Mutating a minibinder against TnpV from Micromonosporaceae

The target was the TnpV protein from Micromonosporaceae, possibly a single domain of it: MNQYGSQAKRYWQKNLPRQYGQIEDPVAFFGEMGEAMAEQIDELSRQIAGPDQPGEGYLGKLGRLQMARVEAETEVMRELLPQPEDAQQVEGDPAA

The starting minibinder, which served as the first parent, was: MDKKKKDEIIEILYEILEEIVATFAKENPSALELIEFLKKNRGSSIEEIKEELKKMMKRKSRKDRFMGVMAHIMIKLLDKIEKE

Modelled complex:
């Protein structure tokens, strides 16, 4: 199980316990989820990074690639680690 | 494992996946599409289900990312059921 699958598994165990408890084989489920996430992060990273830029120095390129990776990880994680309904209620809904 | 037992296991998988996917539906419209897929394809063969899931994975919209991950998982789980 890769880092993304492990992170998703811990997140669901803690924040989505009902959904986690319905999974018959969590190791297999989150193992496959982690593989799919890694593939999507790699693809999205390339899309966000874009082509090499003229006049870009070594540090400029490194920064762009690092930002693209972080952005891709954030985006994919957000879709697979959703806020439970209870967490959405915490964002100040009762103060309306 | 005979066909009748496999069909029963697939129905249980559908019920579990519908509940899991419904959790995502409020923030992710592709979760609703996957739920509709599960309902539409009840009783379909494993091969037919896998072909439709592969079509869903080929969609490259940003809105389809959750669906792509779940379709990947479903295909792998169906492969295990088919081999058993």
């Amino acid at each position: 199980m890769n880092q993304y699958g492990s992170q998703a598994k811990r997140y669901w165990q803690k924040n989505l316990p009902r959904q986690y408890g319905q999974i018959e084989d969590p190791v297999a489920f989150f193992g496959e989820m982690g593989e799919a996430m890694a593939e999507q992060i790699d693809e999205l990273s390339r899309q966000i990074a874009g082509p090499d830029q003229p006049g870009e120095g070594y540090l400029g390129k490194l920064g762009r690639l690092q930002m693209a990776r972080v952005e891709a990880e954030t985006e994919v994680m957000r879709e697979l680690l959703p806020q439970p309904e209870d967490a959405q209620q915490v964002e100040g809904d009762p103060a309306a | 494992m005979d066909k009748k037992k496999k069909d029963e296991i697939i129905e249980i998988l559908y019920e579990i996946l519908e509940e899991i996917v419904a959790t995502f539906a409020k923030e992710n419209p592709s979760a609703l599409e996957l739920i509709e897929f599960l309902k539409k394809n009840r009783g379909s063969s494993i091969e037919e289900i896998k072909e439709e899931l592969k079509k869903m994975m080929k969609r490259k919209s940003r809105k389809d990312r959750f669906m792509g991950v779940m379709a990947h998982i479903m295909i792998k789980l169906l492969d295990k059921i088919e081999k058993e």

All structures and binding effects described here were predicted by computer rather than measured in a laboratory.

N28→D/R65→W on the binder sent predicted binding far below that of the parent. Binder R65 had lain against target Q40 and V76 and formed a salt bridge with E79, which binder N28 also grazed. The variant could not be placed reliably, but removing a positive charge and adding a negative one near that glutamate was plausibly unfavorable.

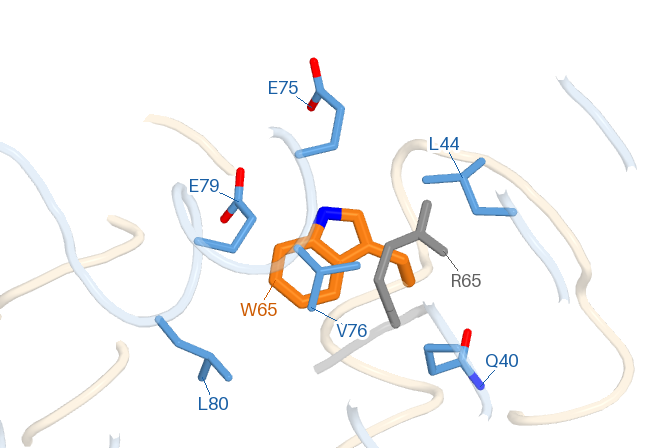
Binder R65→W with target Q40, V76 and E79, showing the old side chain in gray, the new one in orange and target residues in blue. Dashes in these pictures mark polar contacts in a single prediction; the text goes by what most predictions agree on, which may be fewer bonds.

When S44→L/K80→R was examined, modelled binding was diminished. Binder R80 gained a salt bridge with target D25, but binder E19 lost its hydrogen bond to target Q22. Binder position 44, in a loop, made no lasting target contact in either form.

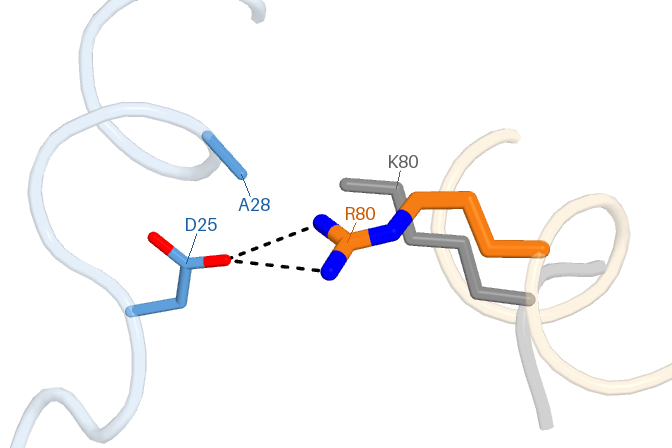
Binder K80→R with target D25 and A28.

The predicted interface of I20→L/R65→Y was about as good as that of the parent, which was retained. Binder Y65 gave up the salt bridge to target E79 but added packing against L44, while binder residue 20 moved from target W12 and Q19 to L16. The binder shifted, and new contacts may have offset those lost.

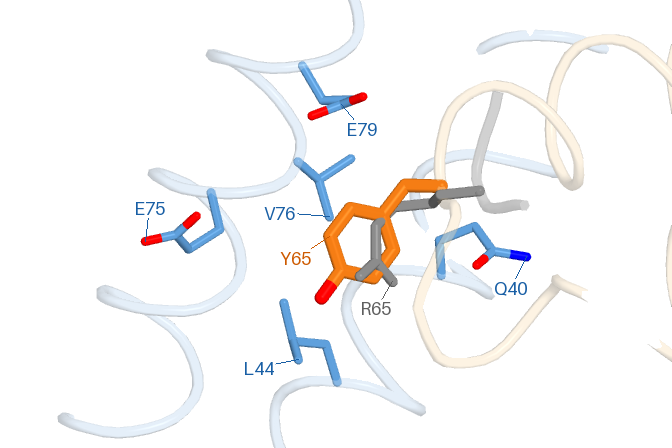
Binder R65→Y with target Q40, L44, V76 and E79.

For E19→D/F24→W/F66→A, predicted engagement of the target waned. Binder E19 had bonded to target R18 and Q22, and binder F24 had rested against target W12, L80 and P82. No dependable arrangement emerged for the variant, so the shorter acid and the resized hydrophobic side chains all remained suspects.

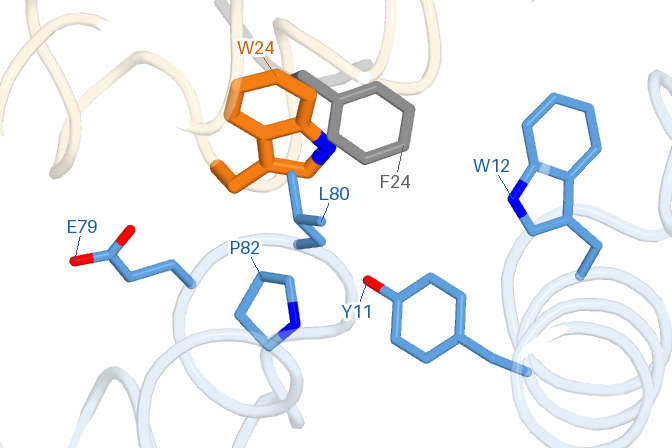
Binder F24→W with target W12, L80 and P82.

With I16→L/R65→K on the binder, computed binding went down. The lysine still reached target E79, but without the arginine's salt bridge or its contacts with Q40 and V76. The new leucine met target W12, Q19 and F29, yet the binder shifted and lost the hydrogen bonds from its E19 and T23, possibly outweighing that packing.

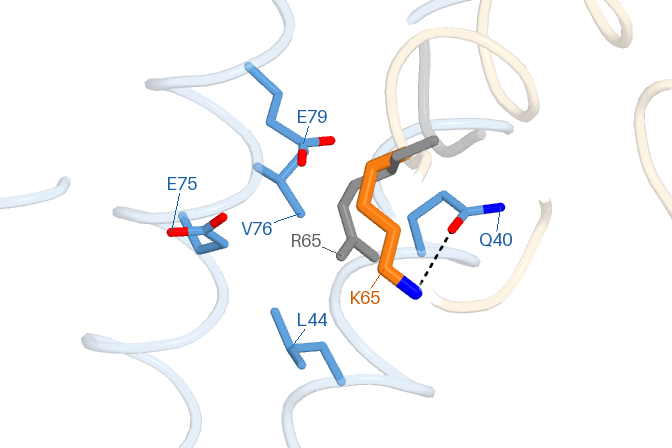
Binder R65→K with target Q40, L44, V76 and E79.

Next came E19→R/E27→L, which diminished predicted binding. Binder E27 had only brushed target P82 and Q83, whereas binder E19 had paired with target R18. The modelled placement was uncertain, but turning that pair into two positive charges could have caused repulsion.

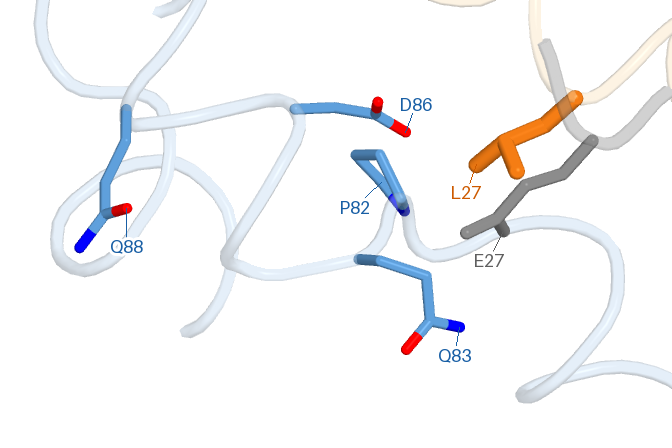
Binder E27→L with target P82, Q83 and D86.

The interface of L17→M/K80→R was predicted to be better, and this variant became the parent. The flexible methionine settled against target F29, which the leucine had hardly reached, and binder R80 formed a salt bridge with target E32. The same arginine had paired with target D25 in a poorer variant, so its value probably depended on context.

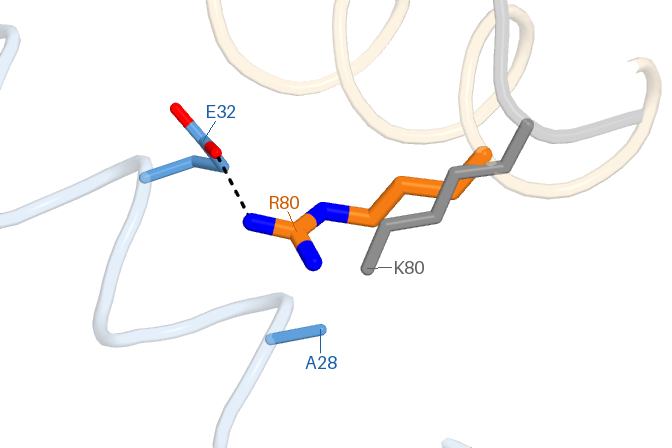
Binder K80→R with target A28 and E32.

Modelled engagement by the I9→M/I20→V/F24→V variant weakened relative to this new parent. Of their former target partners, binder V20 kept only W12 and binder V24 only P82, while the polar bonds of binder E19 and T23 disappeared. The valines were probably too small to cover this hydrophobic patch.

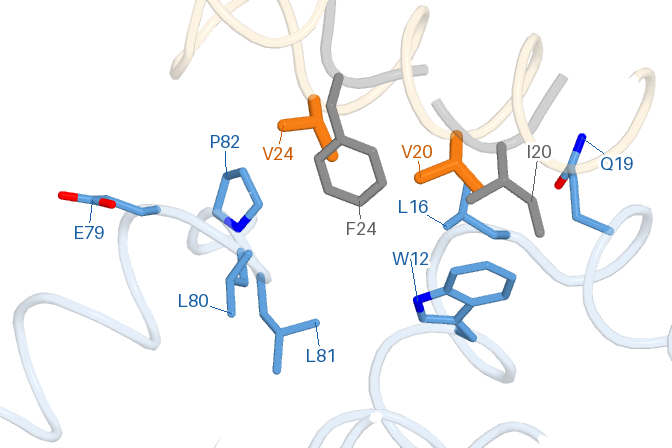
Binder I20→V/F24→V with target W12, Q19, L80 and P82.

N28→H/L77→Q on the binder raised predicted binding, and both mutations were carried forward. Binder H28 hydrogen-bonded to the backbone of target E79, and binder Q77 to target E32, so two marginal contacts became specific ones, a plausible source of the gain. Elsewhere, binder R62 gained a salt bridge with target E75, while binder H72 lost a hydrogen bond to target E32.

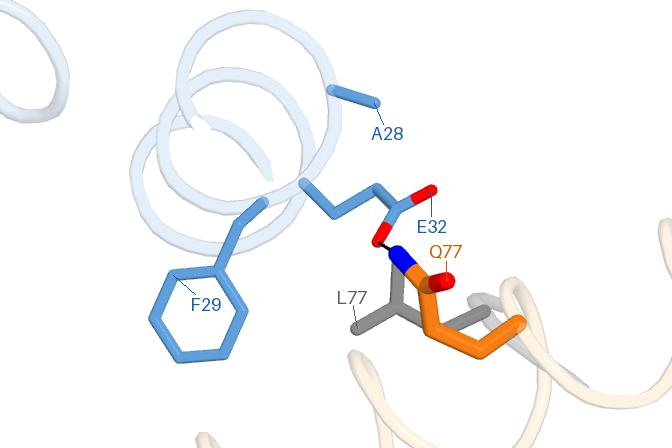
Binder L77→Q with target A28, F29 and E32.

When H72→Y/M74→V/L78→I was examined, computed binding was greatly enhanced, making this variant the parent. Binder Y72 kept the histidine's packing against target E32 and A36 and extended to E35, adding both packing and a hydrogen bond. That made the longer aromatic side chain the most visible explanation, although binder V74 and I78, with no stable target contact, may have helped through the fold.

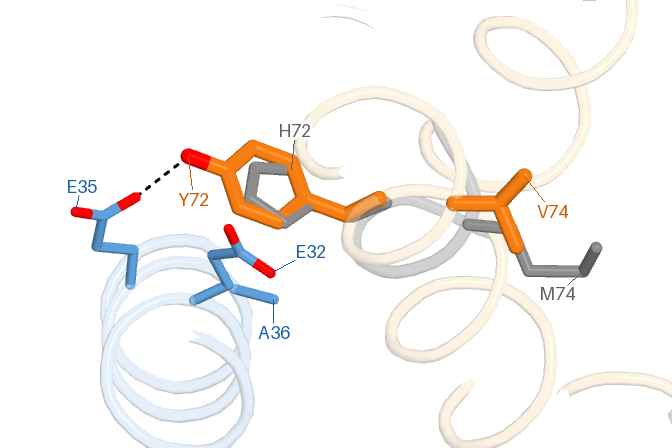
Binder H72→Y/M74→V with target E32, E35 and A36.

The modelled interface of I16→L/I73→V was worse than the parent's. Binder L16 leaned on target Q22 as binder I20 lost that contact. Binder V73 still met target F29, E32 and M33, though with one carbon fewer it may have fitted less snugly.

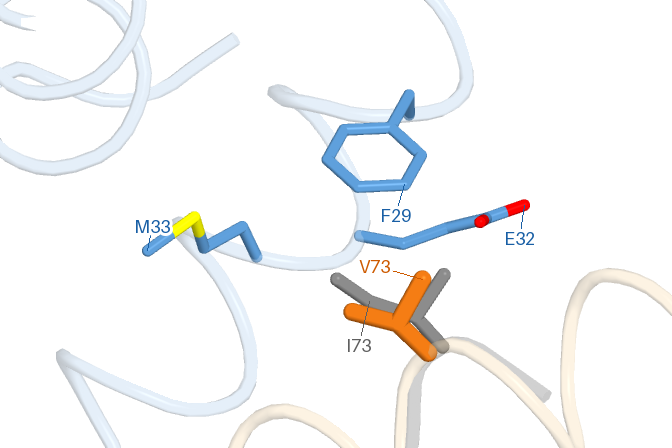
Binder I73→V with target F29, E32 and M33.

For I16→L/N41→Y/I73→V, predicted engagement waned. Binder Y41 found no lasting partner on the target, and target Q22 again passed from binder I20 to binder L16. The added loop mutation did not rescue the other two.

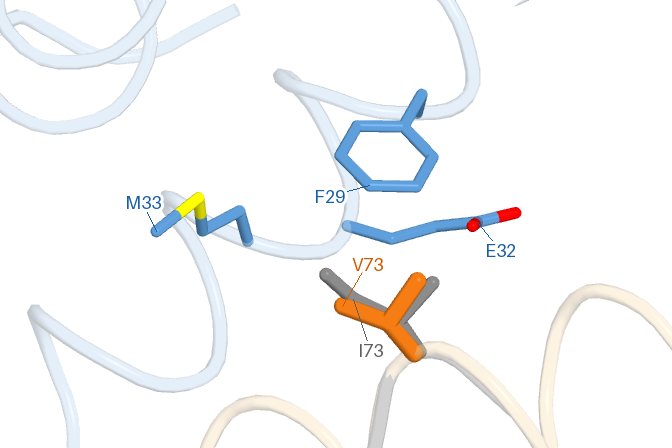
Binder I73→V beside target F29, E32 and M33.

With I16→L/E27→S/I73→V on the binder, expected binding fell below the parent's. Binder S27 made new contacts, touching target Q83 and hydrogen-bonding to D86, but binder I20 left target Q22 and binder R65 left target V76. The extra hydrogen bond was apparently insufficient compensation.

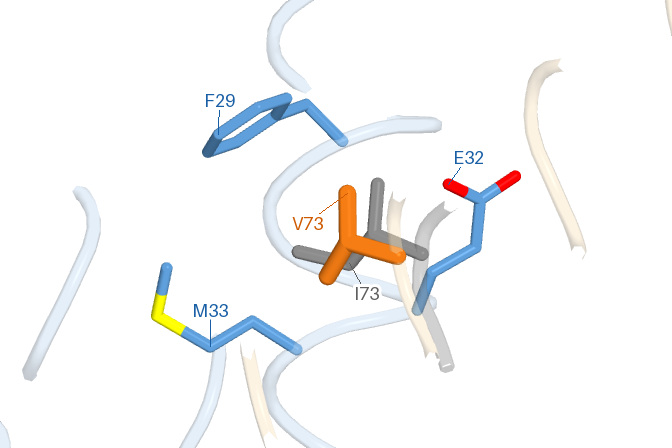
Binder I73→V and target residues F29, E32 and M33.

E15→D/I16→L/F24→R was examined next, and predicted binding was sharply diminished. Binder F24 had lain against target W12 and L16; the arginine kept the latter and bonded to the backbone of target L80, but lost W12. A charged group probably substituted poorly for a ring there. Binder position 15 had no persistent contact before or after.

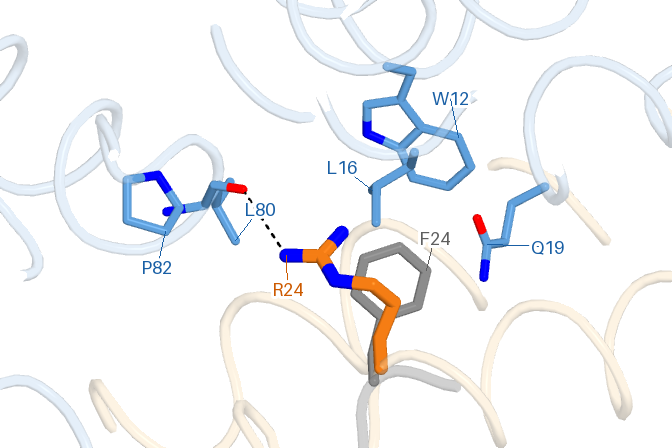
Binder F24→R with target W12, L16 and L80.

The computed interface of I49→P/F66→W was far worse than the parent's. Binder W66 kept its packing against target L80 and added a hydrogen bond to its backbone, but the binder shifted and its R65 lost a salt bridge with target E75. Proline, which cannot donate a backbone hydrogen bond, may have disrupted the binder's third helix without contacting the target.

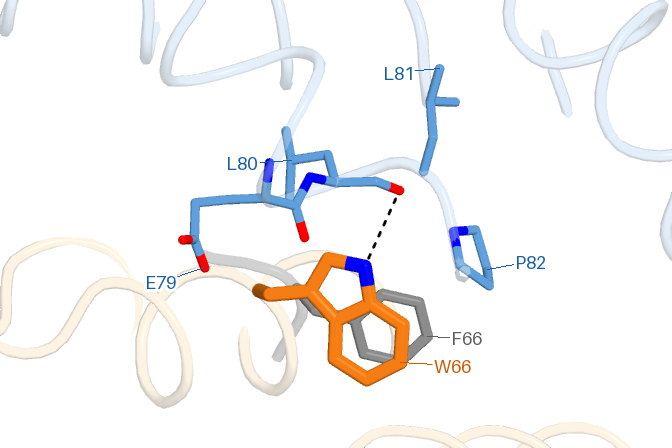
Binder F66→W with target E79, L80 and P82.

Predicted engagement by the F24→R/I49→P variant dropped steeply. Binder R24 bonded to the backbone of target E79 and L80 and formed a salt bridge with D86, but abandoned W12 and L16. The lost aromatic packing, the proline within a helix, or both could have been responsible.

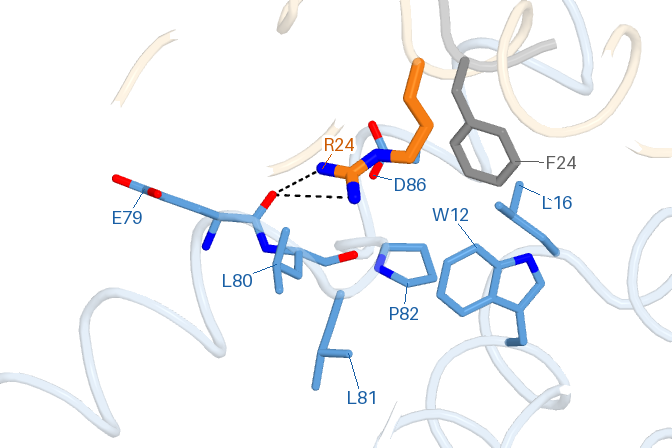
Binder F24→R with target W12, L16, E79, L80 and D86.

I16→L/I20→V on the binder brought modelled binding far down from the parent. Binder V20 kept target W12 and exchanged Q22 for Q19, while binder L16 touched both glutamines. Binder T23 lost its packing against target Q19, but other contacts appeared, so the contacts did not explain a drop this large.

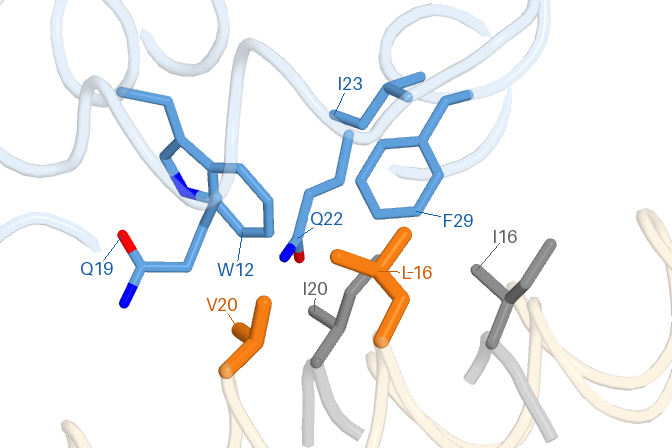
Binder I16→L/I20→V with target W12, Q19 and Q22.

The best design overall carried L17→M/N28→H/H72→Y/M74→V/L77→Q/L78→I/K80→R and was predicted to bind far better than the start, with a confidently modelled interface. Its sequence was: MDKKKKDEIIEILYEIMEEIVATFAKEHPSALELIEFLKKNRGSSIEEIKEELKKMMKRKSRKDRFMGVMAYIVIKQIDRIEKE

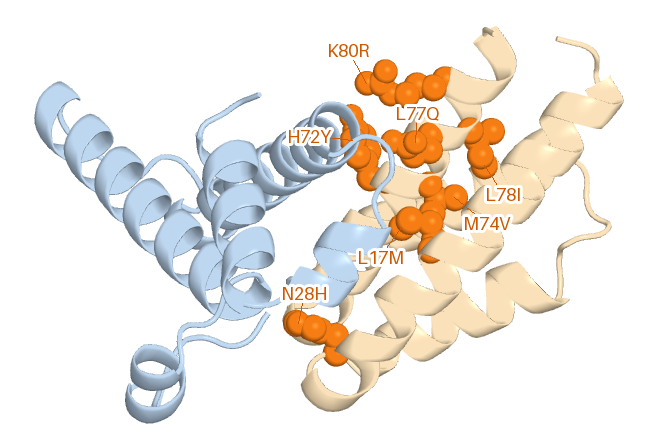
The final complex, with the target in pale blue, the binder in pale orange and side chains that differ from the start as orange spheres.

The predictions favored a binder with hydrophobic packing bordered by polar partners for the target's glutamates. On the binder's first helix, that meant sizeable nonpolar side chains: M17 against target F29, I20 against target W12, and aromatic F24 against target W12 and L16. Beside them, binder E19 and T23 supplied hydrogen bonds to target Q22 and Q19. On the fourth helix, nonpolar binder F66, V69 and I73 covered target L80, A36, M33 and F29, and binder Y72 offered a ring that could also hydrogen-bond to target E35. The target's acidic surface suited hydrogen-bond donors and positive charges, with binder Q77 and R80 at target E32, binder H28, R62 and R65 around target E75 and E79, and binder K60 at target E43.

The predictions disfavored variants that shrank binder I20 or I73, replaced F24 or E19, put leucine at binder position 16, or placed proline in the third helix. Because mutations always came in groups, these preferences remained inferences about individual positions. In the models, new polar contacts tended to pay off when the existing hydrophobic side chains at the heart of the interface were kept.